# Mutating a minibinder against an ABM domain-containing protein

The surface this binder covers combines a largely hydrophobic helical patch, bordered by an arginine, with a neighbouring strand whose backbone is open to hydrogen bonding. It belongs to an ABM domain-containing protein from the Bacteroidota/Chlorobiota group, and the binder is a helical miniprotein of 63 residues. Every structure and binding effect here is computed, and nothing is measured.

Target sequence: MSIEYIRFKIGEEHQFNFVQAIREACKIIAAYPECLNYEIIQCEEDTTLFVWRIAWTSTDAHLNGFRKDKIFEPFYQLMQPFISFIQEMNHYNKIV

Starting binder: SEIEEFARRYAENPNQEEKEKFFERLYELLGGDPSAFMEKVQEPLRLYQRFARELRRRRGKGR

Modelled complex:
């Protein structure tokens, strides 16, 4: 299992559109068999900070499955306006 | 490299408009391919975080 963490910094003026785009994008990944679960969370101490946590069956299933599947195109189009707001994006192994 | 140069500049003086323009150029250079772009974009993101940590450490030691 591979945990993807995507940290965004989203100014208040962009947050409504960001959340709407995330909701539609989540429908796409929820239908993908290799996506196990997801959540989007907002930082309480700084409300411009968000983390999108996506559990994949493996990093390979994410990068060589989903990202290369035709379903990725509409996912990307939804998220395209917000890619430049990404602060970090990595895959993690569960240690404990 | 051009990615490393961007990452150093951004770490020292974050500028969202410059980042946006750099990402647009990167997307075009990769042939407008979303998958290739998202794979490549991790590189400048990782590098500027590293350079930003280096700058904070140096300023803390320079006291």
């Amino acid at each position: 299992m591979s945990i993807e963490y995507i940290r965004f910094k989203i100014g208040e003026e962009h947050q409504f559109n960001f959340v709407q785009a995330i909701r539609e994008a989540c429908k796409i990944i929820a239908a993908y068999p290799e996506c196990l679960n997801y959540e989007i969370i907002q930082c309480e101490e700084d409300t411009t900070l968000f983390v999108w946590r996506i559990a994949w069956t493996s990093t390979d299933a994410h990068l060589n499955g989903f990202r290369k599947d035709k379903i990725f195109e509409p996912f990307y189009q939804l998220m395209q306006p917000f890619i430049s707001f990404i602060q970090e994006m990595n895959h993690y192994n569960k240690i404990v | 490299s051009e990615i490393e140069e961007f990452a150093r500049r951004y770490a020292e003086n974050p500028n969202q408009e410059e980042k946006e323009k750099f990402f647009e150029r990167l997307y075009e250079l990769l042939g407008g391919d979303p998958s290739a772009f998202m794979e490549k974009v991790q590189e400048p993101l990782r590098l500027y975080q590293r350079f930003a940590r280096e700058l904070r450490r140096r300023r803390g030691k320079g006291r």

Each mutant is made from, and compared with, the working design, meaning the best binder so far. Target residues are labelled as such, and all others belong to the binder.

## Histidine in place of Phe23, alanine in place of Phe37, phenylalanine in place of Tyr48

Phe23, in helix 2, rests against target Ile83 and Ser84. In helix 3, Phe37 meets target Tyr76 and Ile83, while Tyr48 has no lasting contact. Due to these mutations, the predicted interaction is severely undermined. The mutant cannot be placed reliably on the target. Losing both phenyl rings around target Ile83 is a plausible cause, but the three effects cannot be separated.

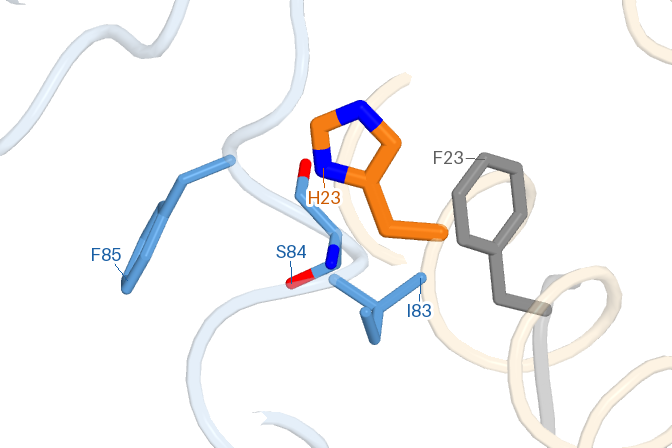
Histidine (orange) in place of Phe23 (gray), with the mutant laid onto the earlier pose beside target Ile83, Ser84 and Phe85 (blue). Only one of the repeated predictions is pictured each time, with dashes for its possible hydrogen bonds; the text follows the consensus of the predictions, so the two can differ.

## Glutamate in place of Gln16

Gln16, in helix 2, hydrogen-bonds to the backbone and side chain of target Ser84 and leans on target Phe85. With glutamate here, modelled binding comes out far weaker than for the working design. Glu16 instead bonds to target His14, near the like charge of target Glu13, and Lys19 loses its bond to the backbone of target Ile86. Glutamate lacks the amide's hydrogen-bond donor, which probably unseats this end of the helix.

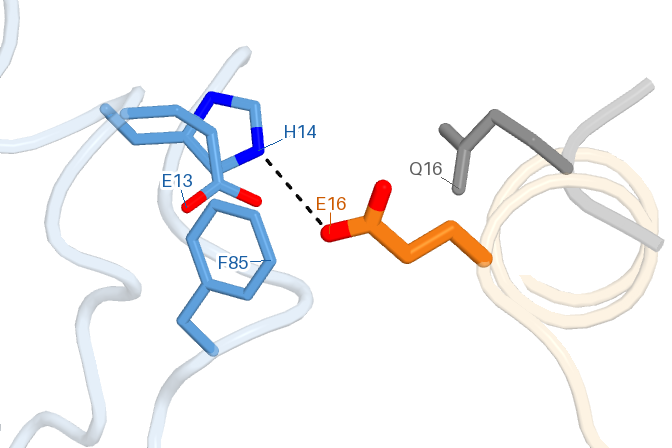
Glutamate in place of Gln16, with the old binder laid onto the new pose beside target Glu13, His14 and Phe85.

## Leucine in place of Phe23

The Phe23 ring spans target Ile83 and Ser84. Introducing leucine into the binder sharply lowers its predicted affinity. In this mutant Leu23 reaches only target Ser84. Leucine is still hydrophobic, so the ring's size and flat shape seem to matter.

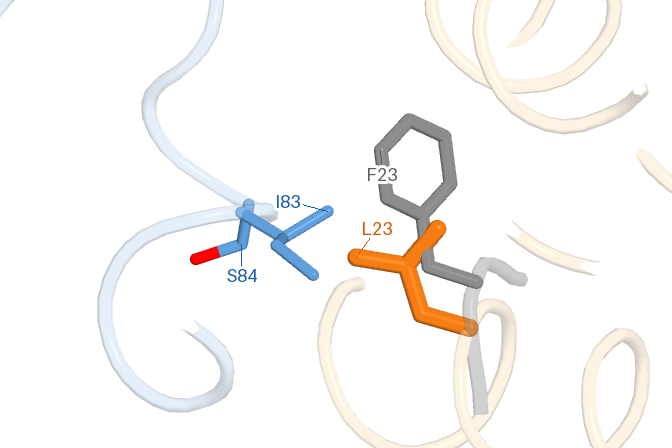
Leucine in place of Phe23, beside target Ile83 and Ser84.

## Lysine in place of Glu20, alanine in place of Pro34, glutamine in place of Leu45

Glu20, in helix 2, touches target Ser84. In helix 3, Pro34 sits against target Phe72 and Tyr76, and Leu45 against target Ile86. The short version for this trio: binding is expected to be worse. Ala34 keeps both aromatic partners, but Lys20 only grazes target Ser84 and Gln45 scarcely reaches target Gln87. Lost hydrophobic contact with target Ile86 may contribute, though no mutation is tested alone.

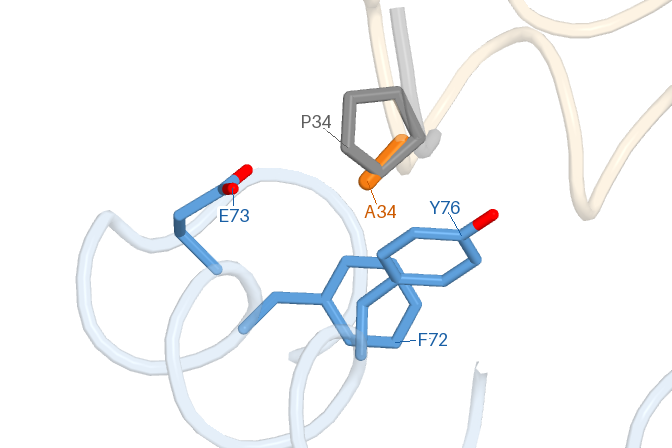
Alanine in place of Pro34, beside target Phe72, Glu73 and Tyr76.

## Aspartate in place of Met38

Met38 extends from helix 3 among target Arg67, Phe72, Tyr76, Ile83 and Met89. Where aspartate is substituted, computed affinity falls steeply. No dependable bound arrangement emerges. A short, charged side chain probably leaves this mostly nonpolar hollow unfilled and is costly to strip of water.

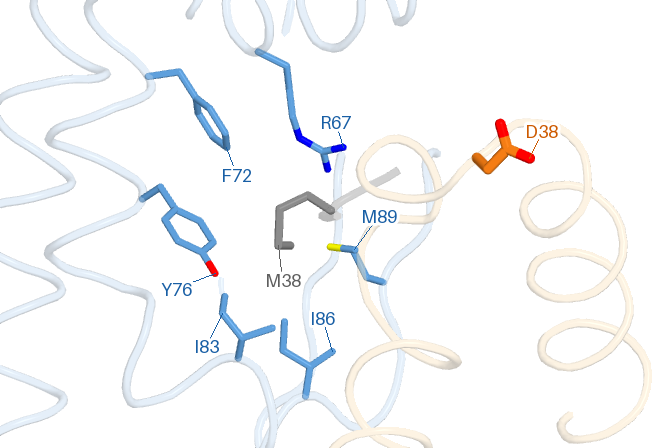
Aspartate in place of Met38, laid onto the earlier pose among target Arg67, Phe72, Tyr76, Ile83, Ile86 and Met89.

## Asparagine in place of Phe23

A small amide replaces the ring that covers target Ile83 and Ser84. Due to this mutation, the modelled interaction is undermined. Asn23 hydrogen-bonds to target Ser84 but leaves target Ile83, and Gln16 loses its bond to that serine's side chain. The new bond appears merely to replace an old one, leaving the lost packing uncompensated.

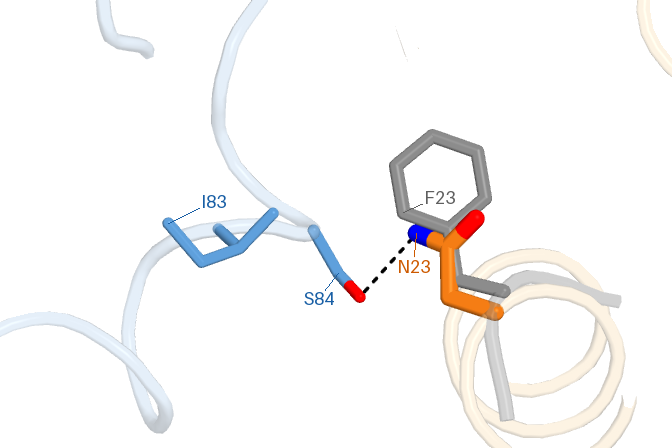
Asparagine in place of Phe23, beside target Ile83 and Ser84.

## Lysine in place of Glu20 and Tyr27, leucine in place of Met38

In helix 2, Glu20 contacts target Ser84 and Tyr27 lies against target Tyr76, while Met38 fills the hollow from helix 3. With all three replaced, predicted binding comes out far weaker than for the working design. The binder's placement becomes uncertain. Lysine may be a poor substitute for an aromatic ring, and branched leucine may fit less well than flexible methionine, but neither effect is isolated.

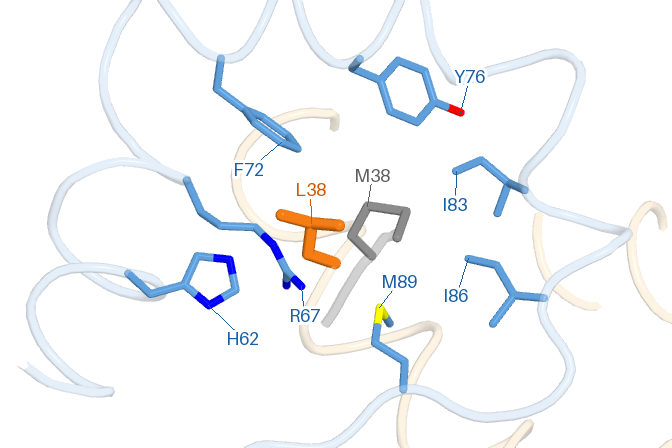
Leucine in place of Met38, laid onto the earlier pose among target residues including Arg67, Phe72, Tyr76, Ile83 and Met89.

## Aspartate in place of Glu39

Glu39, in helix 3, only brushes target Arg67. Introducing aspartate raises the binder's predicted affinity. Asp39 forms a salt bridge with that arginine, which also gains a hydrogen bond to the Met38 backbone. The charge is unchanged, so the shorter side chain probably positions its carboxylate better, with less flexibility to give up. Asp39 is carried into the working design.

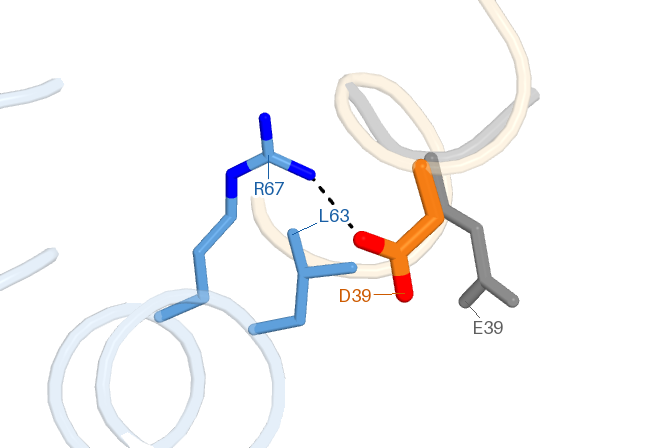
Aspartate in place of Glu39, beside target Leu63 and Arg67.

## Leucine in place of Phe6

Phe6 lies in helix 1 and makes no persistent contact with the target. Where leucine takes over, modelled affinity drops a long way. Leu6 also stays off the target, yet Gln16 loses its hold on target Ser84 and Phe85. New bonds from Lys19 to target Ser84 and from Gln49 to the backbone of target Ile86 do not compensate. Phe6 may brace the helices so that Gln16 is presented to the target.

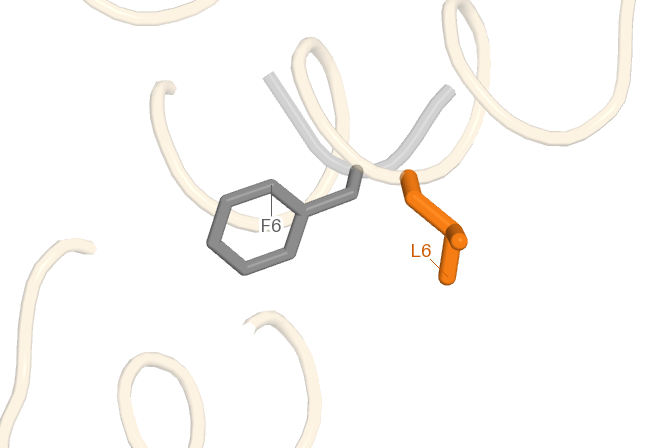
Leucine in place of Phe6, with the old binder laid onto the new pose and no target residue close enough to draw.

## Leucine in place of Ser35

Ser35, early in helix 3, hydrogen-bonds to the backbone of target Arg67. The short version for leucine here: worse binding is predicted. Leu35 lies against target Arg67 and Lys68 without that bond. Contacts also lapse between Glu20 and target Ser84, Pro34 and target Phe72, and Met38 and target Arg67, suggesting that the extra bulk nudges the binder out of position.

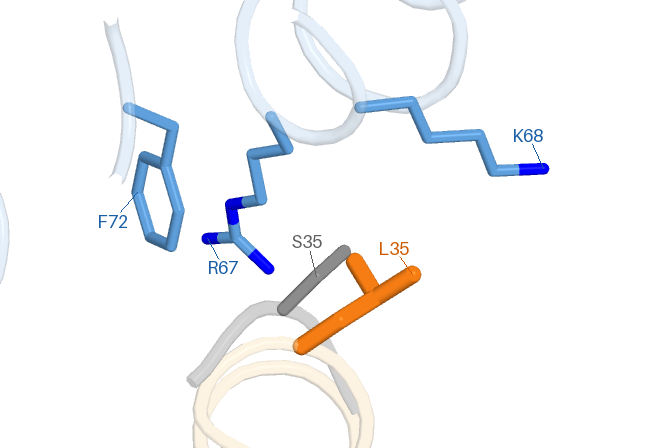
Leucine in place of Ser35, beside target Arg67, Lys68 and Phe72.

## Leucine in place of Phe37

Phe37 bridges target Tyr76 and Ile83. Due to the change to leucine, the computed interaction is weakened. Leu37 retains only the tyrosine, and the Met38 backbone loses its bond to target Arg67. Leucine is probably too small to cover both hydrophobic partners at once.

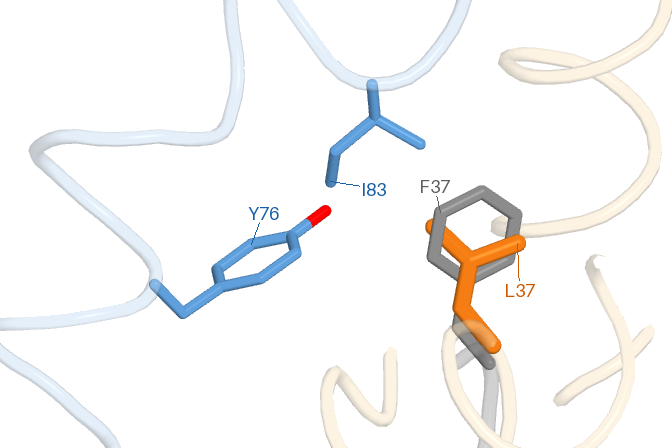
Leucine in place of Phe37, beside target Tyr76 and Ile83.

## Glutamate in place of Arg9

Arg9, in helix 1, has no regular partner on the target. With glutamate here, predicted binding comes out about equal to that of the working design. Glu9 finds no partner either, so the reversed charge is presumably too remote to matter. Arg9 stays.

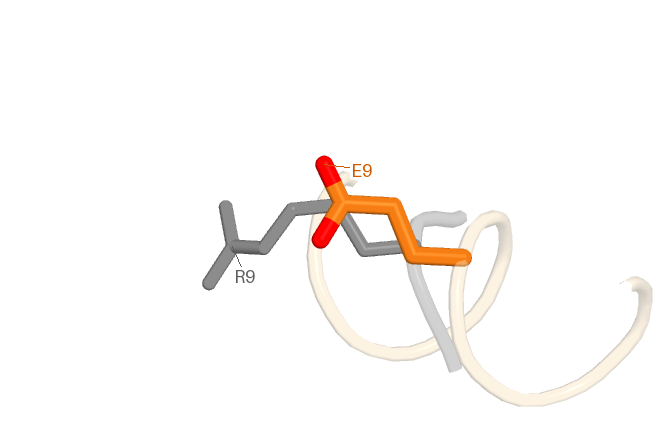
Glutamate in place of Arg9, with no target residue close enough to draw.

## Valine in place of Leu29

Leu29 belongs to helix 2 but does not engage the target. Introducing valine keeps the binder's expected affinity about the same, and the mutation is not adopted. Val29 also stays clear of the target. The bond between the Met38 backbone and target Arg67 disappears, which suggests that it contributes little by itself.

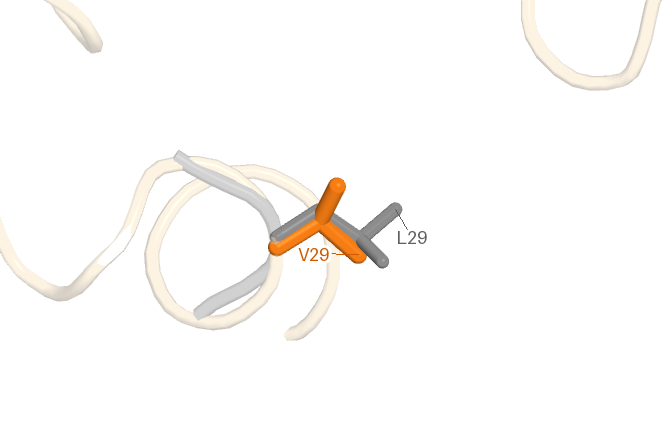
Valine in place of Leu29, with no target residue near enough to show.

## Phenylalanine in place of Tyr27, alanine in place of Pro44, leucine in place of Lys61

Tyr27 rests on target Tyr76, whereas Pro44 in helix 3 and Lys61 in the terminal loop have no sustained contact. Where these mutations are made, predicted affinity climbs. Phe27 still meets target Tyr76, Val41 gains contact with target Ile83, and Ser35 bonds to target Arg67 through both its backbone and its side chain. Meanwhile Glu20 leaves target Ser84, and Met38 loses its contact with target Phe72 and its backbone bond to target Arg67.

Replacing a mid-helix proline restores a backbone hydrogen-bond donor and may let helix 3 settle differently, but no single mutation can be credited. All three join Asp39 in the working design.

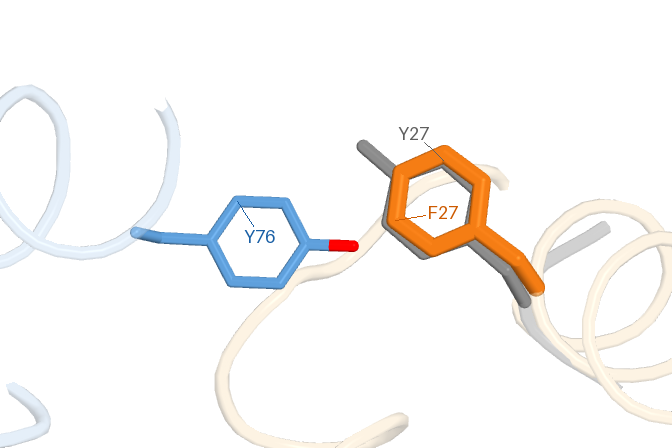
Phenylalanine in place of Tyr27, beside target Tyr76.

## Glutamate in place of Lys19

Lys19, in helix 2, lies along target Ser84 and hydrogen-bonds to the backbone of target Ser84 and Ile86. Due to this charge reversal, the predicted interaction is badly undermined. Glu19 still touches the serine but makes neither bond, and Gln16 loses its own bond to that serine's backbone. The likely reason is that backbone carbonyls need a donor, which lysine supplies and a carboxylate cannot.

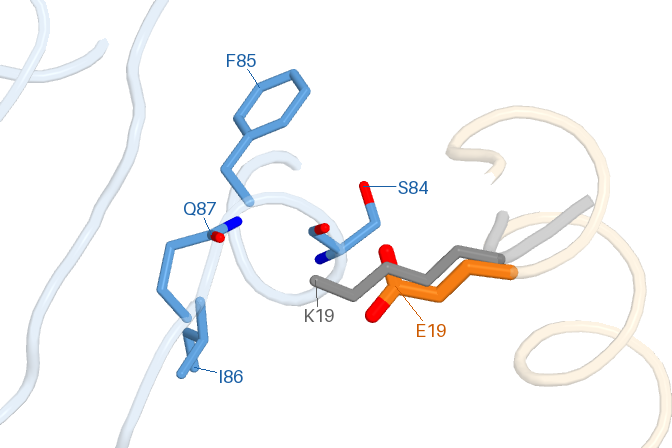
Glutamate in place of Lys19, beside target Ser84, Phe85, Ile86 and Gln87.

## Tryptophan in place of Gln16

Gln16 combines hydrogen bonds to target Ser84 with contact on target Phe85. With tryptophan here, computed binding comes out far weaker than for the working design. Trp16 lies against both residues, but the hydrogen bonds are gone. Taken with the glutamate mutant, this suggests that the site depends on the amide's particular bonding geometry, which a larger surface cannot replace.

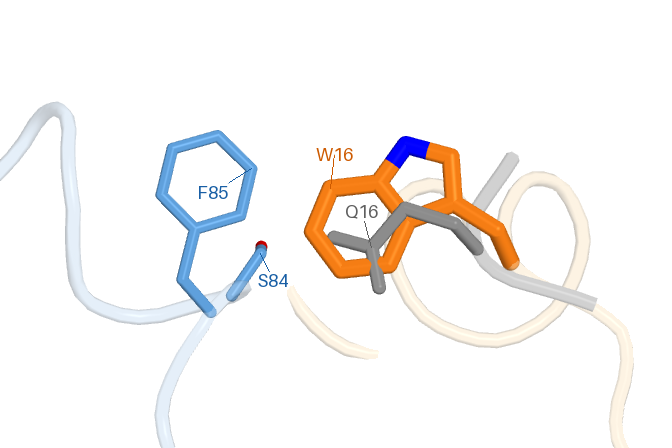
Tryptophan in place of Gln16, beside target Ser84 and Phe85.

## Glutamate in place of Arg9, leucine in place of Phe23, glycine in place of Gln42

Arg9 is off the interface and Phe23 covers target Ile83 and Ser84. Gln42, in helix 3, touches target Met89 and hydrogen-bonds to its backbone. The short version for this set: binding is predicted to worsen. Leu23 keeps both partners this time, but Gly42 hardly reaches target Met89.

Nearby, Val41 gains target Met89 and Met38 regains target Phe72 and Arg67, while packing is lost between Lys19 and target Ser84, Phe27 and target Tyr76, and Pro34 and target Phe72. On earlier working designs, Glu9 alone is neutral and Leu23 alone is damaging, so leucine is a likely contributor. Glycine may add to the loss by removing a bond and loosening the helix.

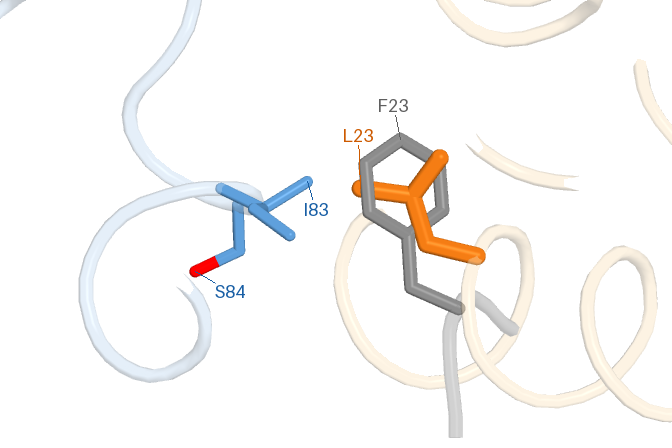
Leucine in place of Phe23, shown with target Ile83 and Ser84.

## Isoleucine in place of Gly62

Gly62 sits in the terminal loop without a stable target contact. Where isoleucine is substituted, modelled affinity is essentially preserved. Ile62 gains no partner, so its hydrophobic surface probably adds nothing to the interface. Gly62 stays.

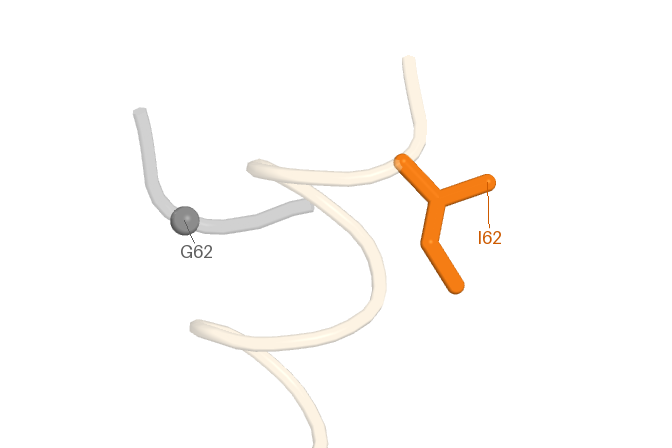
Isoleucine in place of Gly62, with the old binder laid onto the new pose and no target residue close enough to draw.

## The final design and what the target favors

The best design overall carries Asp39 together with Phe27, Ala44 and Leu61. It is predicted to bind better than the starting binder, and its interface is modelled with confidence.

Final binder: SEIEEFARRYAENPNQEEKEKFFERLFELLGGDPSAFMDKVQEALRLYQRFARELRRRRGLGR

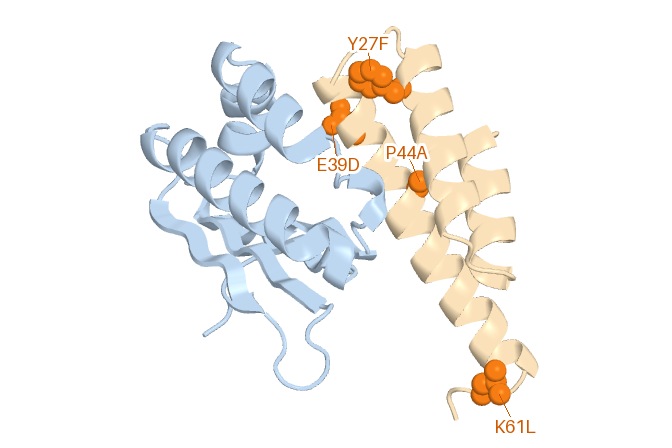
The final complex, with the target pale blue, the binder pale orange and the side chains that differ from the start as orange spheres.

The predictions favor a hydrophobic centre over target Tyr76, Ile83 and Met89. Phenylalanines at binder positions 23 and 37 and methionine at 38 supply it, flanked by an aromatic ring at 27 and by Pro34 and Val41. Around this centre they favor well-placed polar groups: the donors Gln16 and Lys19 facing the target from Ser84 to Ile86, and a small Ser35 and short, acidic Asp39 beside target Arg67. Along the target strand, Gln42 bonds to the backbone of target Met89, Leu45 covers target Ile86 and Gln87, Arg46 bonds to target Asn90 and Gln49 touches target Glu88, although none of these positions is tested alone.

The predictions argue against acids at binder positions 16, 19 and 38, bulky hydrophobic replacements for the hydrogen-bonding residues at 16 and 35, and smaller side chains at 23 and 37. Away from the interface, positions 9, 29 and 62 tolerate the mutations tried, but the predictions favor keeping Phe6, which appears to support the binding face without touching the target.